Mutational analysis of a minibinder against a Gloeothece TPR repeat-containing protein

The target is a tetratricopeptide repeat (TPR) protein from Gloeothece, or possibly one domain of it. The site is largely helical and combines a hydrophobic N-terminal helix, an asparagine-rich surface on the repeats and a nonpolar patch near the C terminus.

Target sequence: MKFWQKKFNLFLPALLALSITAIPQMGNAQDSAPSLEELIQLGNQAAKSKNYAQAERLFYNAVKLYPNYPAAYYNLAKALYDQGKLEEAETNYRRAILLNPEYAEAYNNLGSVLSDQGKLEEAIINFERAIHFNPQYSLAYNNLGTALHEQGHLEEAQMQYQTAIELDDTNALAYYNLGLVLRDQGKTQEAKANFDKALSINPNLPDPAQFSNKKKQ

Starting binder sequence: MSSGQNNRTLIKEMLEEMAKLAKENPDGEDEETVEEVEEMMEFLIENFGRGELLVEEFLELLE

Structure prediction before any mutation:
Amino acid sequence: MKFWQKKFNLFLPALLALSITAIPQMGNAQDSAPSLEELIQLGNQAAKSKNYAQAERLFYNAVKLYPNYPAAYYNLAKALYDQGKLEEAETNYRRAILLNPEYAEAYNNLGSVLSDQGKLEEAIINFERAIHFNPQYSLAYNNLGTALHEQGHLEEAQMQYQTAIELDDTNALAYYNLGLVLRDQGKTQEAKANFDKALSINPNLPDPAQFSNKKKQ
Amino acid sequence: MSSGQNNRTLIKEMLEEMAKLAKENPDGEDEETVEEVEEMMEFLIENFGRGELLVEEFLELLE
């Protein structure tokens, strides 16, 4: 597969162009320390524009100036995670949790990092802690479902996706994931209904009929 | 996409389909297929970030 290796190794910088911009740093224009709130707002703006490297720089400044605030580490970790810097993201999510042991969002996002590292059992523990501290956290149920699904625990994954939908019935990806697990169970009609619902909410999701990995549809 | 959402099942589904398309077109002779795989990778990077990691995972599936 040398063609595809060359294609994406040469192409990756172009694929990332919109996610990385050379915007001047805040520090050029200031001698006074910016507030934590200002750094978080600017970092969140950069992240919304998918400028994750700039978000990282702004949140790193927040950590340096305000080292005892869990939100600073949480936001830095999120910017690192969005760049694929998994080990650094994990370190900063754990620091946020150390400073606030009931930080449901940090547990959830740490679980996502661990899942990307292939550490599914530890990811599940962290998603379950996120749910423990916020039982209404629809995203954490979806993420737990994803980890259980990857382990092949299809019935448990289905239950978690269903709970995520009960808590937020506008989440197209939860319906899509429910469709995927139902398809893996051979429940073709139920899978189709959930895929149709997902596509009705977000038409940009891939049409599952075009995936040849369906066993029998 | 929501911040902090782990869409590993969708990501894995798309990466596996891309790998299948690439294995059916190992030398890139079908330009339409090359464009389709590129568009699928762009969708993943735009919606979920982690582009370098996603490319590495895709290339590993081709082995």
């Amino acid at each position: 597969m040398k063609f595809w290796q060359k294609k994406f190794n040469l192409f990756l910088p172009a694929l990332l162009a919109l996610s990385i911009t050379a915007i001047p740093q805040m520090g050029n224009a200031q001698d006074s320390a910016p507030s934590l709130e200002e750094l978080i707002q600017l970092g969140n703006q950069a992240a919304k524009s998918k400028n994750y490297a700039q978000a990282e720089r702004l949140f790193y400044n927040a950590v340096k100036l305000y080292p005892n605030y869990p939100a600073a580490y949480y936001n830095l970790a999120k910017a690192l995670y969005d760049q694929g810097k998994l080990e650094e993201a994990e370190t900063n999510y754990r620091r946020a949790i150390l400073l606030n042991p009931e930080y449901a969002e940090a547990y959830n996002n740490l679980g996502s990092v661990l899942s990307d590292q292939g550490k599914l059992e530890e990811a599940i523990i962290n998603f379950e802690r996120a749910i423990h501290f916020n039982p209404q956290y629809s995203l954490a149920y979806n993420n737990l479902g994803t980890a259980l699904h990857e382990q092949g625990h299809l019935e448990e994954a289905q239950m978690q996706y269903q709970t995520a939908i009960e808590l937020d019935d506008t989440n197209a990806l939860a319906y899509y994931n429910l469709g995927l697990v139902l398809r893996d169970q051979g429940k073709t009609q139920e899978a189709k209904a959930n895929f149709d619902k997902a596509l009705s909410i977000n038409p940009n999701l891939p049409d599952p009929a075009q995936f040849s990995n369906k066993k029998k549809q | 996409m929501s911040s902090g959402q782990n869409n590993r099942t969708l990501i894995k589904e798309m990466l596996e389909e891309m790998a299948k398309l690439a294995k059916e077109n190992p030398d890139g002779e079908d330009e339409e297929t090359v464009e389709e795989v590129e568009e699928m990778m762009e969708f993943l990077i735009e919606n979920f970030g982690r582009g370098e990691l996603l490319v590495e995972e895709f290339l590993e599936l081709l082995e």

The 63-residue binder lays its N-terminal loop along the asparagine-rich surface, helix 1 against the C-terminal patch, and helices 2 and 3 against the target's N-terminal helix. All structures and effects on binding described here come from computation, not experiment. Each step mutates the current lead, meaning the best binder so far, initially the starting design.

Step 1. Asn6Ser/Val37Ile/Leu59Met is predicted to bind more weakly than the starting design. Originally, binder Asn6 hydrogen-bonds to target Ser115, binder Val37 rests against target Trp4 and Phe8, and binder Leu59 meets target Gln5. The variant cannot be placed reliably on the target, so its contacts are unknown, and no single mutation can be blamed. None is kept.

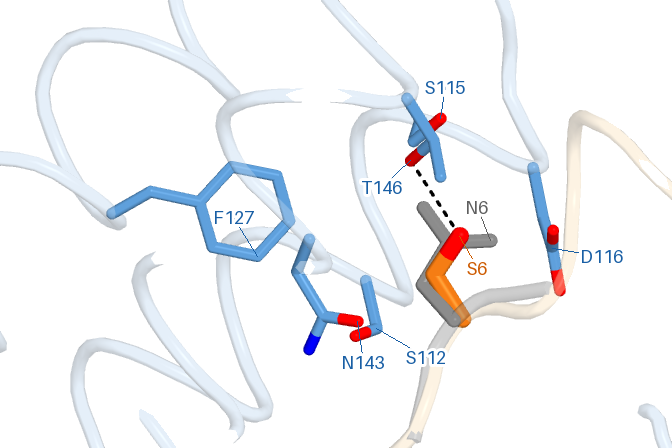
Asn6Ser, with the old side chain in gray, the new one in orange and target residues, including Ser112, Ser115 and Asn143, in blue. In every panel, a dashed line is a polar contact in that particular model; the text follows the consensus of the predictions, so the two can differ.

Step 2. With Thr9Val/Glu13Leu/Glu36Lys, the modelled interface improves greatly. In helix 1, Val9 keeps the threonine's packing against target Thr146 and His149 but loses its hydrogen bond to target Asn177. Binder Leu13 stays against target Leu180, giving up the glutamate's salt bridge to target Arg183 and contact with target Phe211. Position 36, in helix 2, makes no consistent contact either way. Nonpolar side chains may suit this face of helix 1 because they cost less to remove from water, although the individual effects are not separated. The triple mutant becomes the current lead.

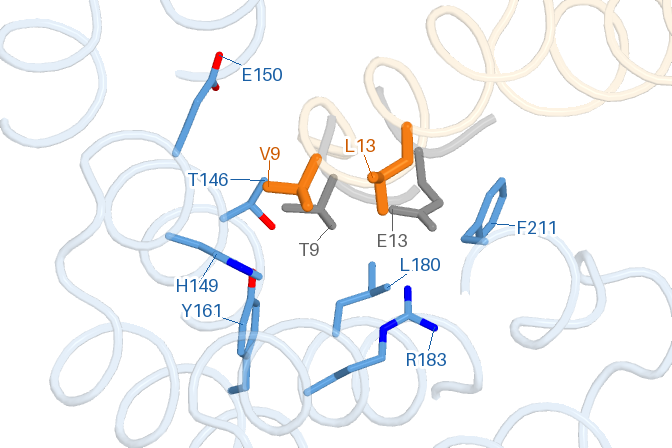
Thr9Val and Glu13Leu with target Thr146, His149, Leu180, Arg183 and Phe211.

Step 3. Thr33Ile, in helix 2, is predicted to be harmful. Both side chains only graze target Trp4, so local contacts do not explain the result. In the distant N-terminal loop, binder Asn6 loses contacts with target Phe127, Asn143 and Thr146 while other contacts form, but any link to the mutation is uncertain. Thr33 is retained.

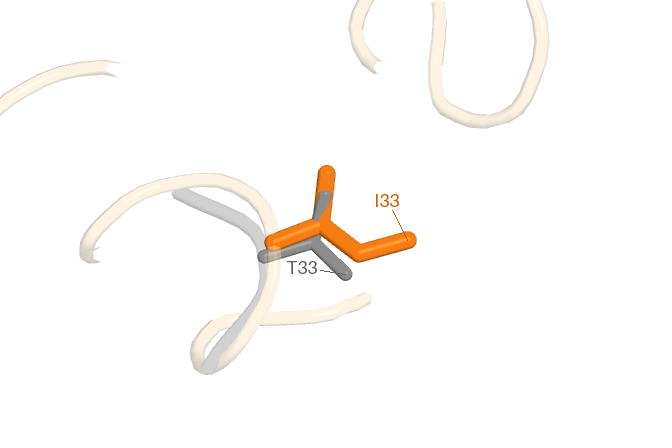
Thr33Ile, with no target residue near enough to be drawn.

Step 4. Glu16Gln leaves predicted binding essentially unchanged. The helix 1 glutamate only brushes target Lys214, and glutamine finds no persistent partner, suggesting that this charge contributes little. The mutation is not carried forward.

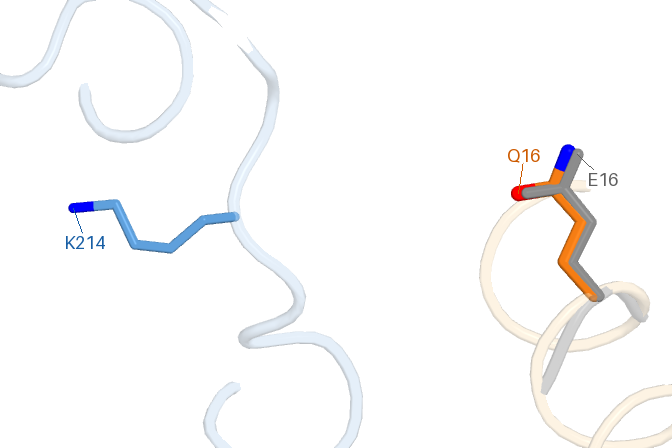
Glu16Gln with target Lys214.

Step 5. The modelled interface deteriorates sharply with Leu10Gly. In the current lead, this helix 1 leucine lies against the rings of target Tyr176 and Phe211, whereas the variant has no dependable binding geometry. Glycine removes the hydrophobic side chain and also tends to destabilize helices, and either effect could account for the loss. Leu10 stays.

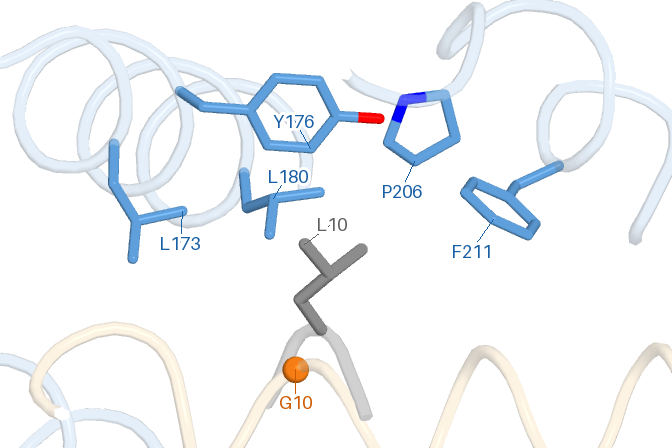
Leu10Gly, overlaid on the earlier design's pose, with target Leu173, Tyr176, Pro206 and Phe211.

Step 6. The Asn7Gly variant is predicted to bind more tightly. Asn7, in the loop just before helix 1, makes only glancing contact with target Thr146, Leu173 and Asn177, and glycine merely skims target Leu173. Its neighbours change more: binder Gln5 gains hydrogen bonds to target Asn142 and Asn171, and binder Asn6 switches a hydrogen bond from target Ser115 to Ser112. Although some other loop contacts are lost, glycine's backbone freedom plausibly lets the loop settle better on this polar surface. Gly7 joins the current lead.

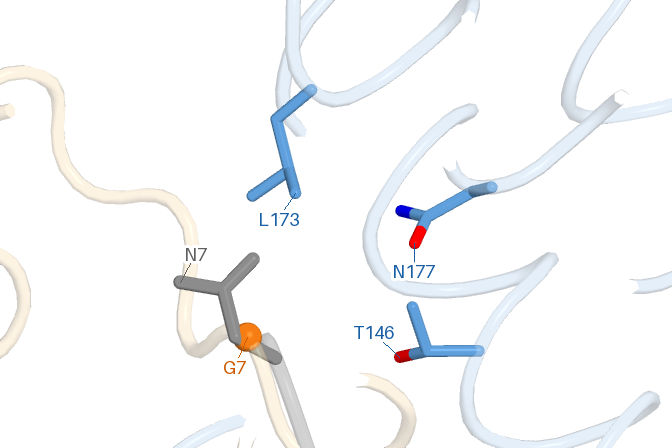
Asn7Gly with target Thr146, Leu173 and Asn177.

Step 7. Gln5His, in the same loop, is predicted to be harmful. Histidine preserves the packing against target Leu139 and Leu173 but not the hydrogen bonds to target Asn142 and Asn171, and the contacts of binder Asn6 rearrange. The rigid ring probably cannot position a donor and an acceptor as the flexible glutamine amide does. The binder keeps Gln5.

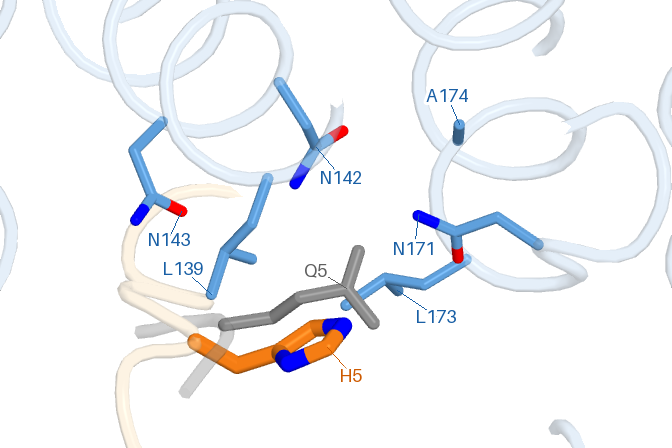
Gln5His with target Leu139, Asn142, Asn171 and Leu173.

Step 8. Leu53Ala, in helix 3, is predicted to be harmless but brings no gain. Leucine contacts target Leu86 and Asp116, whereas alanine sits against target Gly84. Either the leucine's packing is worth little or the new contact offsets its loss. The current lead is unchanged.

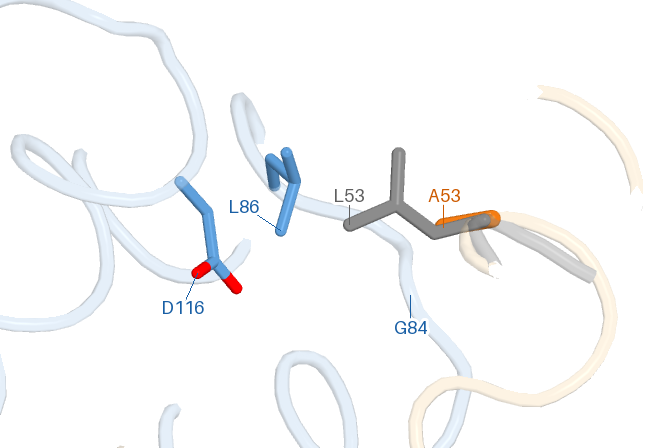
Leu53Ala with target Gly84, Leu86 and Asp116.

Step 9. With Leu53Phe, the modelled interface improves. Phenylalanine has the same partners as leucine, target Leu86 and Asp116, while binder Arg50 loses its contact with target Gly84. The contacts alone therefore do not explain the gain, though a broad ring may cover this surface more fully than leucine or alanine. Phe53 is carried forward.

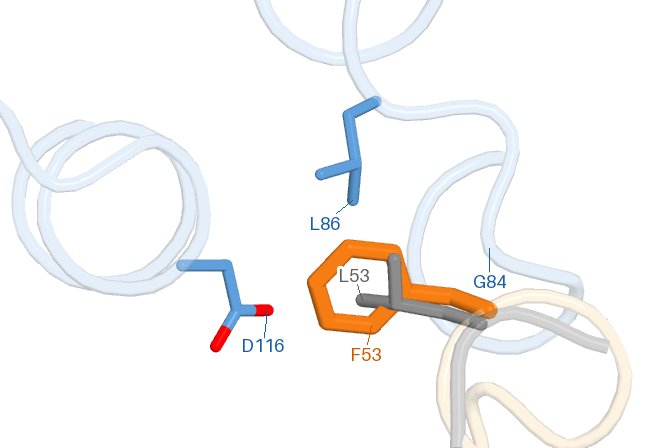
Leu53Phe with target Gly84, Leu86 and Asp116.

Step 10. Leu13Phe is predicted to bind more weakly than the current lead. At this stage binder Leu13 touches both Leu180 and Phe211 of the target, but phenylalanine reaches only the latter. Binder Leu10 and Met14 also lose contact with target Phe211. Despite new contacts elsewhere along helix 1, the larger ring appears to crowd its neighbours off a shared partner. Leu13 is kept.

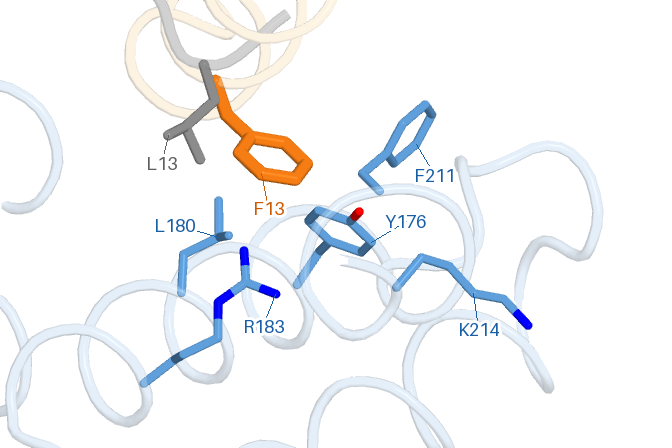
Leu13Phe with target Tyr176, Leu180 and Phe211.

Step 11. Glu42Arg, a charge reversal in helix 2, has no appreciable effect on the modelled interface. Glutamate lies against target Phe11 and Leu15, and arginine against the leucine alone. These nonpolar partners presumably meet the aliphatic part of either side chain, making its charge unimportant. The mutation is not adopted.

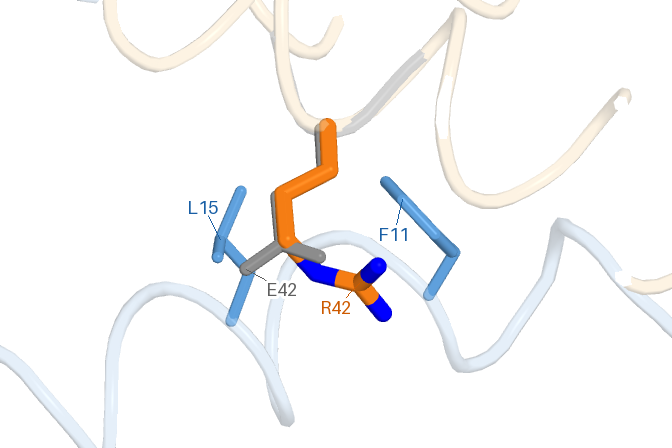
Glu42Arg with target Phe11 and Leu15.

Step 12. Arg50Met/Phe53Leu/Val55Ile is predicted to be very harmful. Arg50, in the loop before helix 3, forms a salt bridge with target Asp116, a hydrogen bond to target Tyr81 and a main-chain hydrogen bond with target Asp82; methionine keeps only packing against the tyrosine. Binder Leu53 scarcely reaches target Gly84 and Leu86, while binder Ile55 adds target Phe11 to the valine's partners, target Phe8 and Leu12. Loss of the arginine's polar network is a plausible cause, but it is not isolated, and the variant also undoes step 9. All three mutations are discarded.

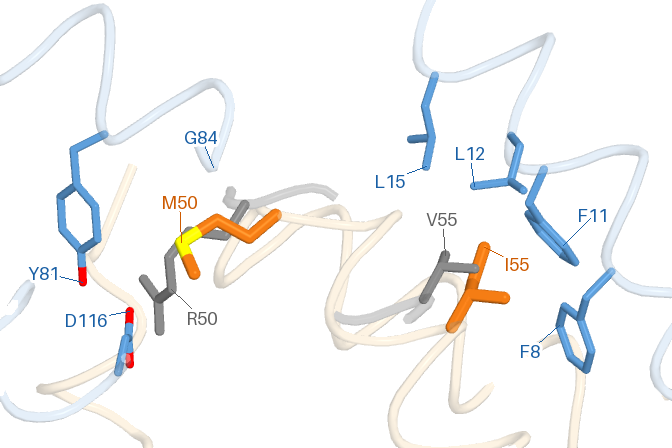
Arg50Met and Val55Ile with target Phe8, Phe11, Leu12, Tyr81 and Asp116.

Step 13. The Leu10Lys variant is predicted to bind far more weakly. Binder Leu10 nestles among target Tyr176, Pro206 and Phe211, and with lysine no trustworthy model of the complex emerges. Burying a charge there would probably be costly. Together with step 5, this suggests that the position needs hydrophobic bulk, since even a long, helix-compatible side chain does not substitute. Leu10 is retained.

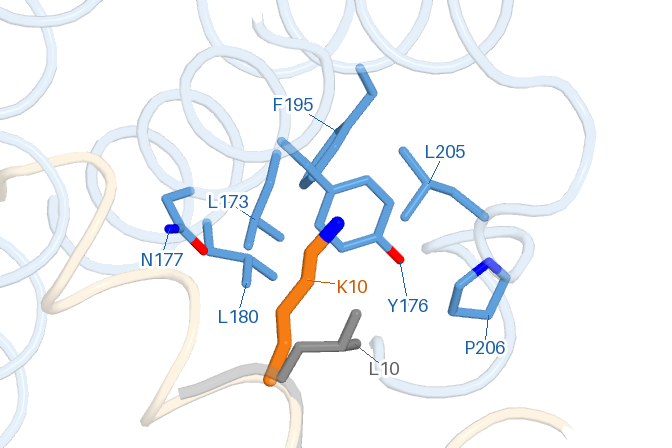
Leu10Lys, overlaid on the earlier design's pose, with target Tyr176, Asn177, Leu180 and Pro206.

Step 14. With Phe48Leu, in helix 2, the modelled interface deteriorates markedly. Phenylalanine rests on target Leu173, whereas leucine makes no lasting target contact. Hydrogen bonds from binder Gln5 to target Asn142 and from binder Asn6 to target Ser112 also disappear. Because binder Gln5 leans on the same target leucine, the ring may help to seat the N-terminal loop. Phe48 stays.

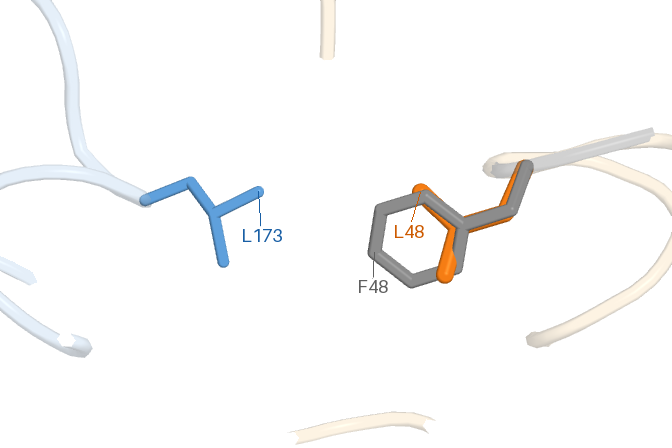
Phe48Leu with target Leu173.

Step 15. Lys36Arg is predicted to be neutral. The lysine only skirts target Gln210, whereas arginine forms a hydrogen bond to it. A bond at the rim of an interface competes with water, which may be why it brings no clear benefit. The current lead keeps Lys36.

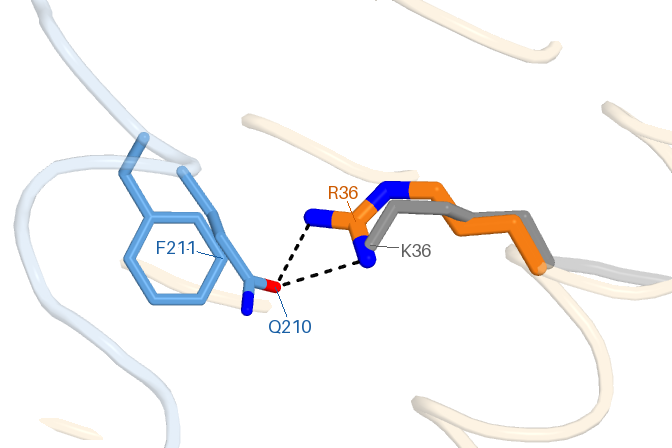
Lys36Arg with target Gln210 and Phe211.

Step 16. Arg8Lys/Glu17Tyr/Asn25Gln is predicted to bind much more weakly. In helix 1 of the current lead, Arg8 forms a salt bridge with target Asp116 and Glu17 lies against target Phe211; in the following loop, Asn25 makes a backbone hydrogen bond to target Trp4. The variant's placement is too uncertain to show which contacts survive, and the loss cannot be assigned to one mutation. The set is rejected.

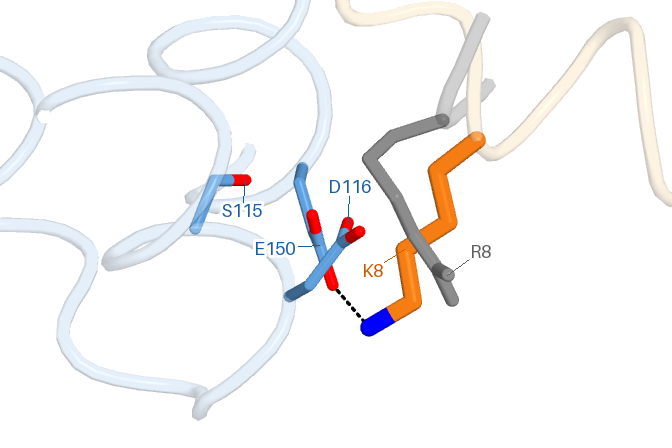
Arg8Lys with target Ser115, Asp116 and Glu150.

Step 17. Glu42Lys leaves the modelled interface about as favorable as before. Like arginine in step 11, lysine keeps the contact with target Leu15 and loses that with target Phe11, again suggesting that either charge is tolerated. Glu42 remains in the current lead.

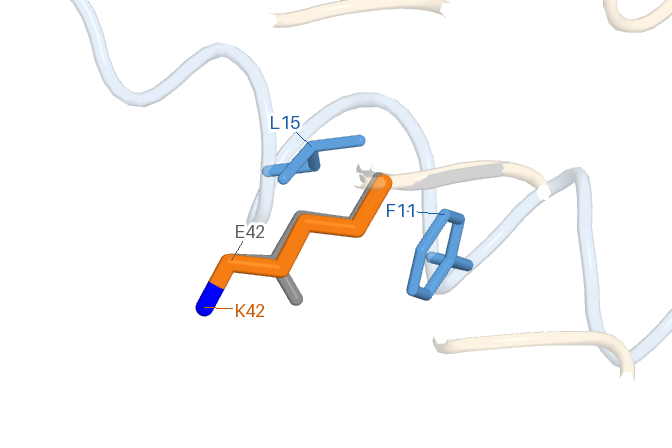
Glu42Lys with target Phe11 and Leu15.

Step 18. Leu59Glu, in helix 3, is predicted to be harmless, with no gain. Both side chains lie against target Gln5, a polar partner that probably leaves the position exposed enough to accept a charge. The mutation is not carried forward.

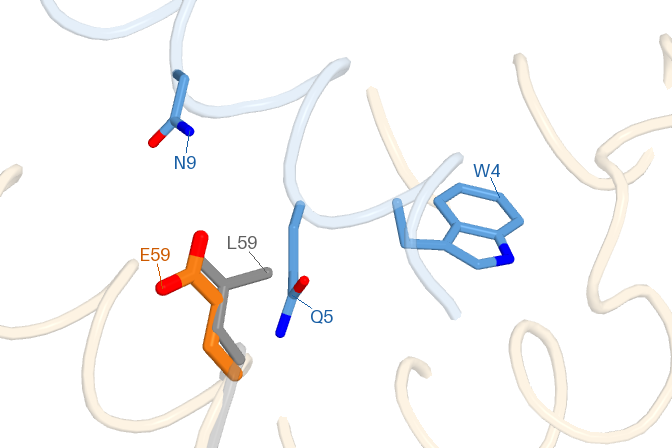
Leu59Glu with target Trp4, Gln5 and Asn9.

The best design overall is the one reached in step 9, Asn7Gly/Thr9Val/Glu13Leu/Glu36Lys/Leu53Phe. It is predicted to bind far more tightly than the starting design, and its interface is modelled with confidence.

Final binder sequence: MSSGQNGRVLIKLMLEEMAKLAKENPDGEDEETVEKVEEMMEFLIENFGRGEFLVEEFLELLE

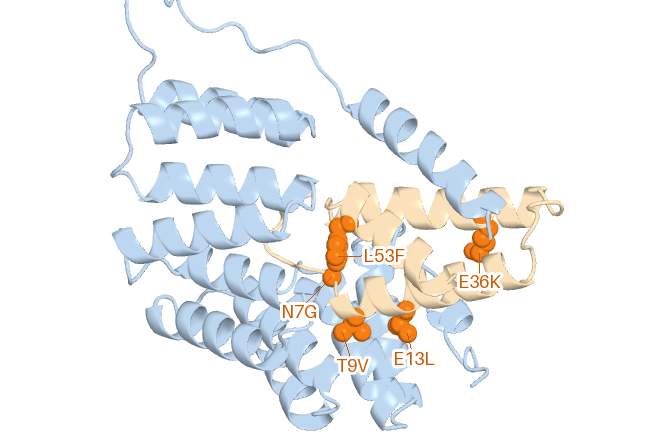
The final complex, with the target in pale blue, the binder in pale orange and the side chains that differ from the start as orange spheres.

At the target's C-terminal patch, the predictions favor an aliphatic face on helix 1. Binder Leu10 is central, against target Tyr176, Pro206 and Phe211, and leucine suits position 13 better than phenylalanine. Binder Val9 extends this face, although its own contribution is not isolated. Along the asparagine-rich surface, they favor a hydrogen-bonding loop, with binder Gln5 reaching target Asn142 and Asn171 and with glycine at position 7. Phenylalanine is preferred to leucine both at position 48, against target Leu173, and at position 53, against target Leu86 and Asp116.

Binder Arg8 and Arg50 both pair with target Asp116 and seem worth preserving, though each is changed only alongside other mutations. Binder Val34, Val37, Met41, Val55, Phe58 and Leu62 give the target's N-terminal helix a hydrophobic partner, a role inferred from modelled contacts alone. Positions 16, 36, 42 and 59 tolerate the single substitutions tried. The predictions argue against glycine or lysine at position 10, a bulky ring at 13, histidine at 5, leucine at 48 and, for unclear reasons, isoleucine at 33.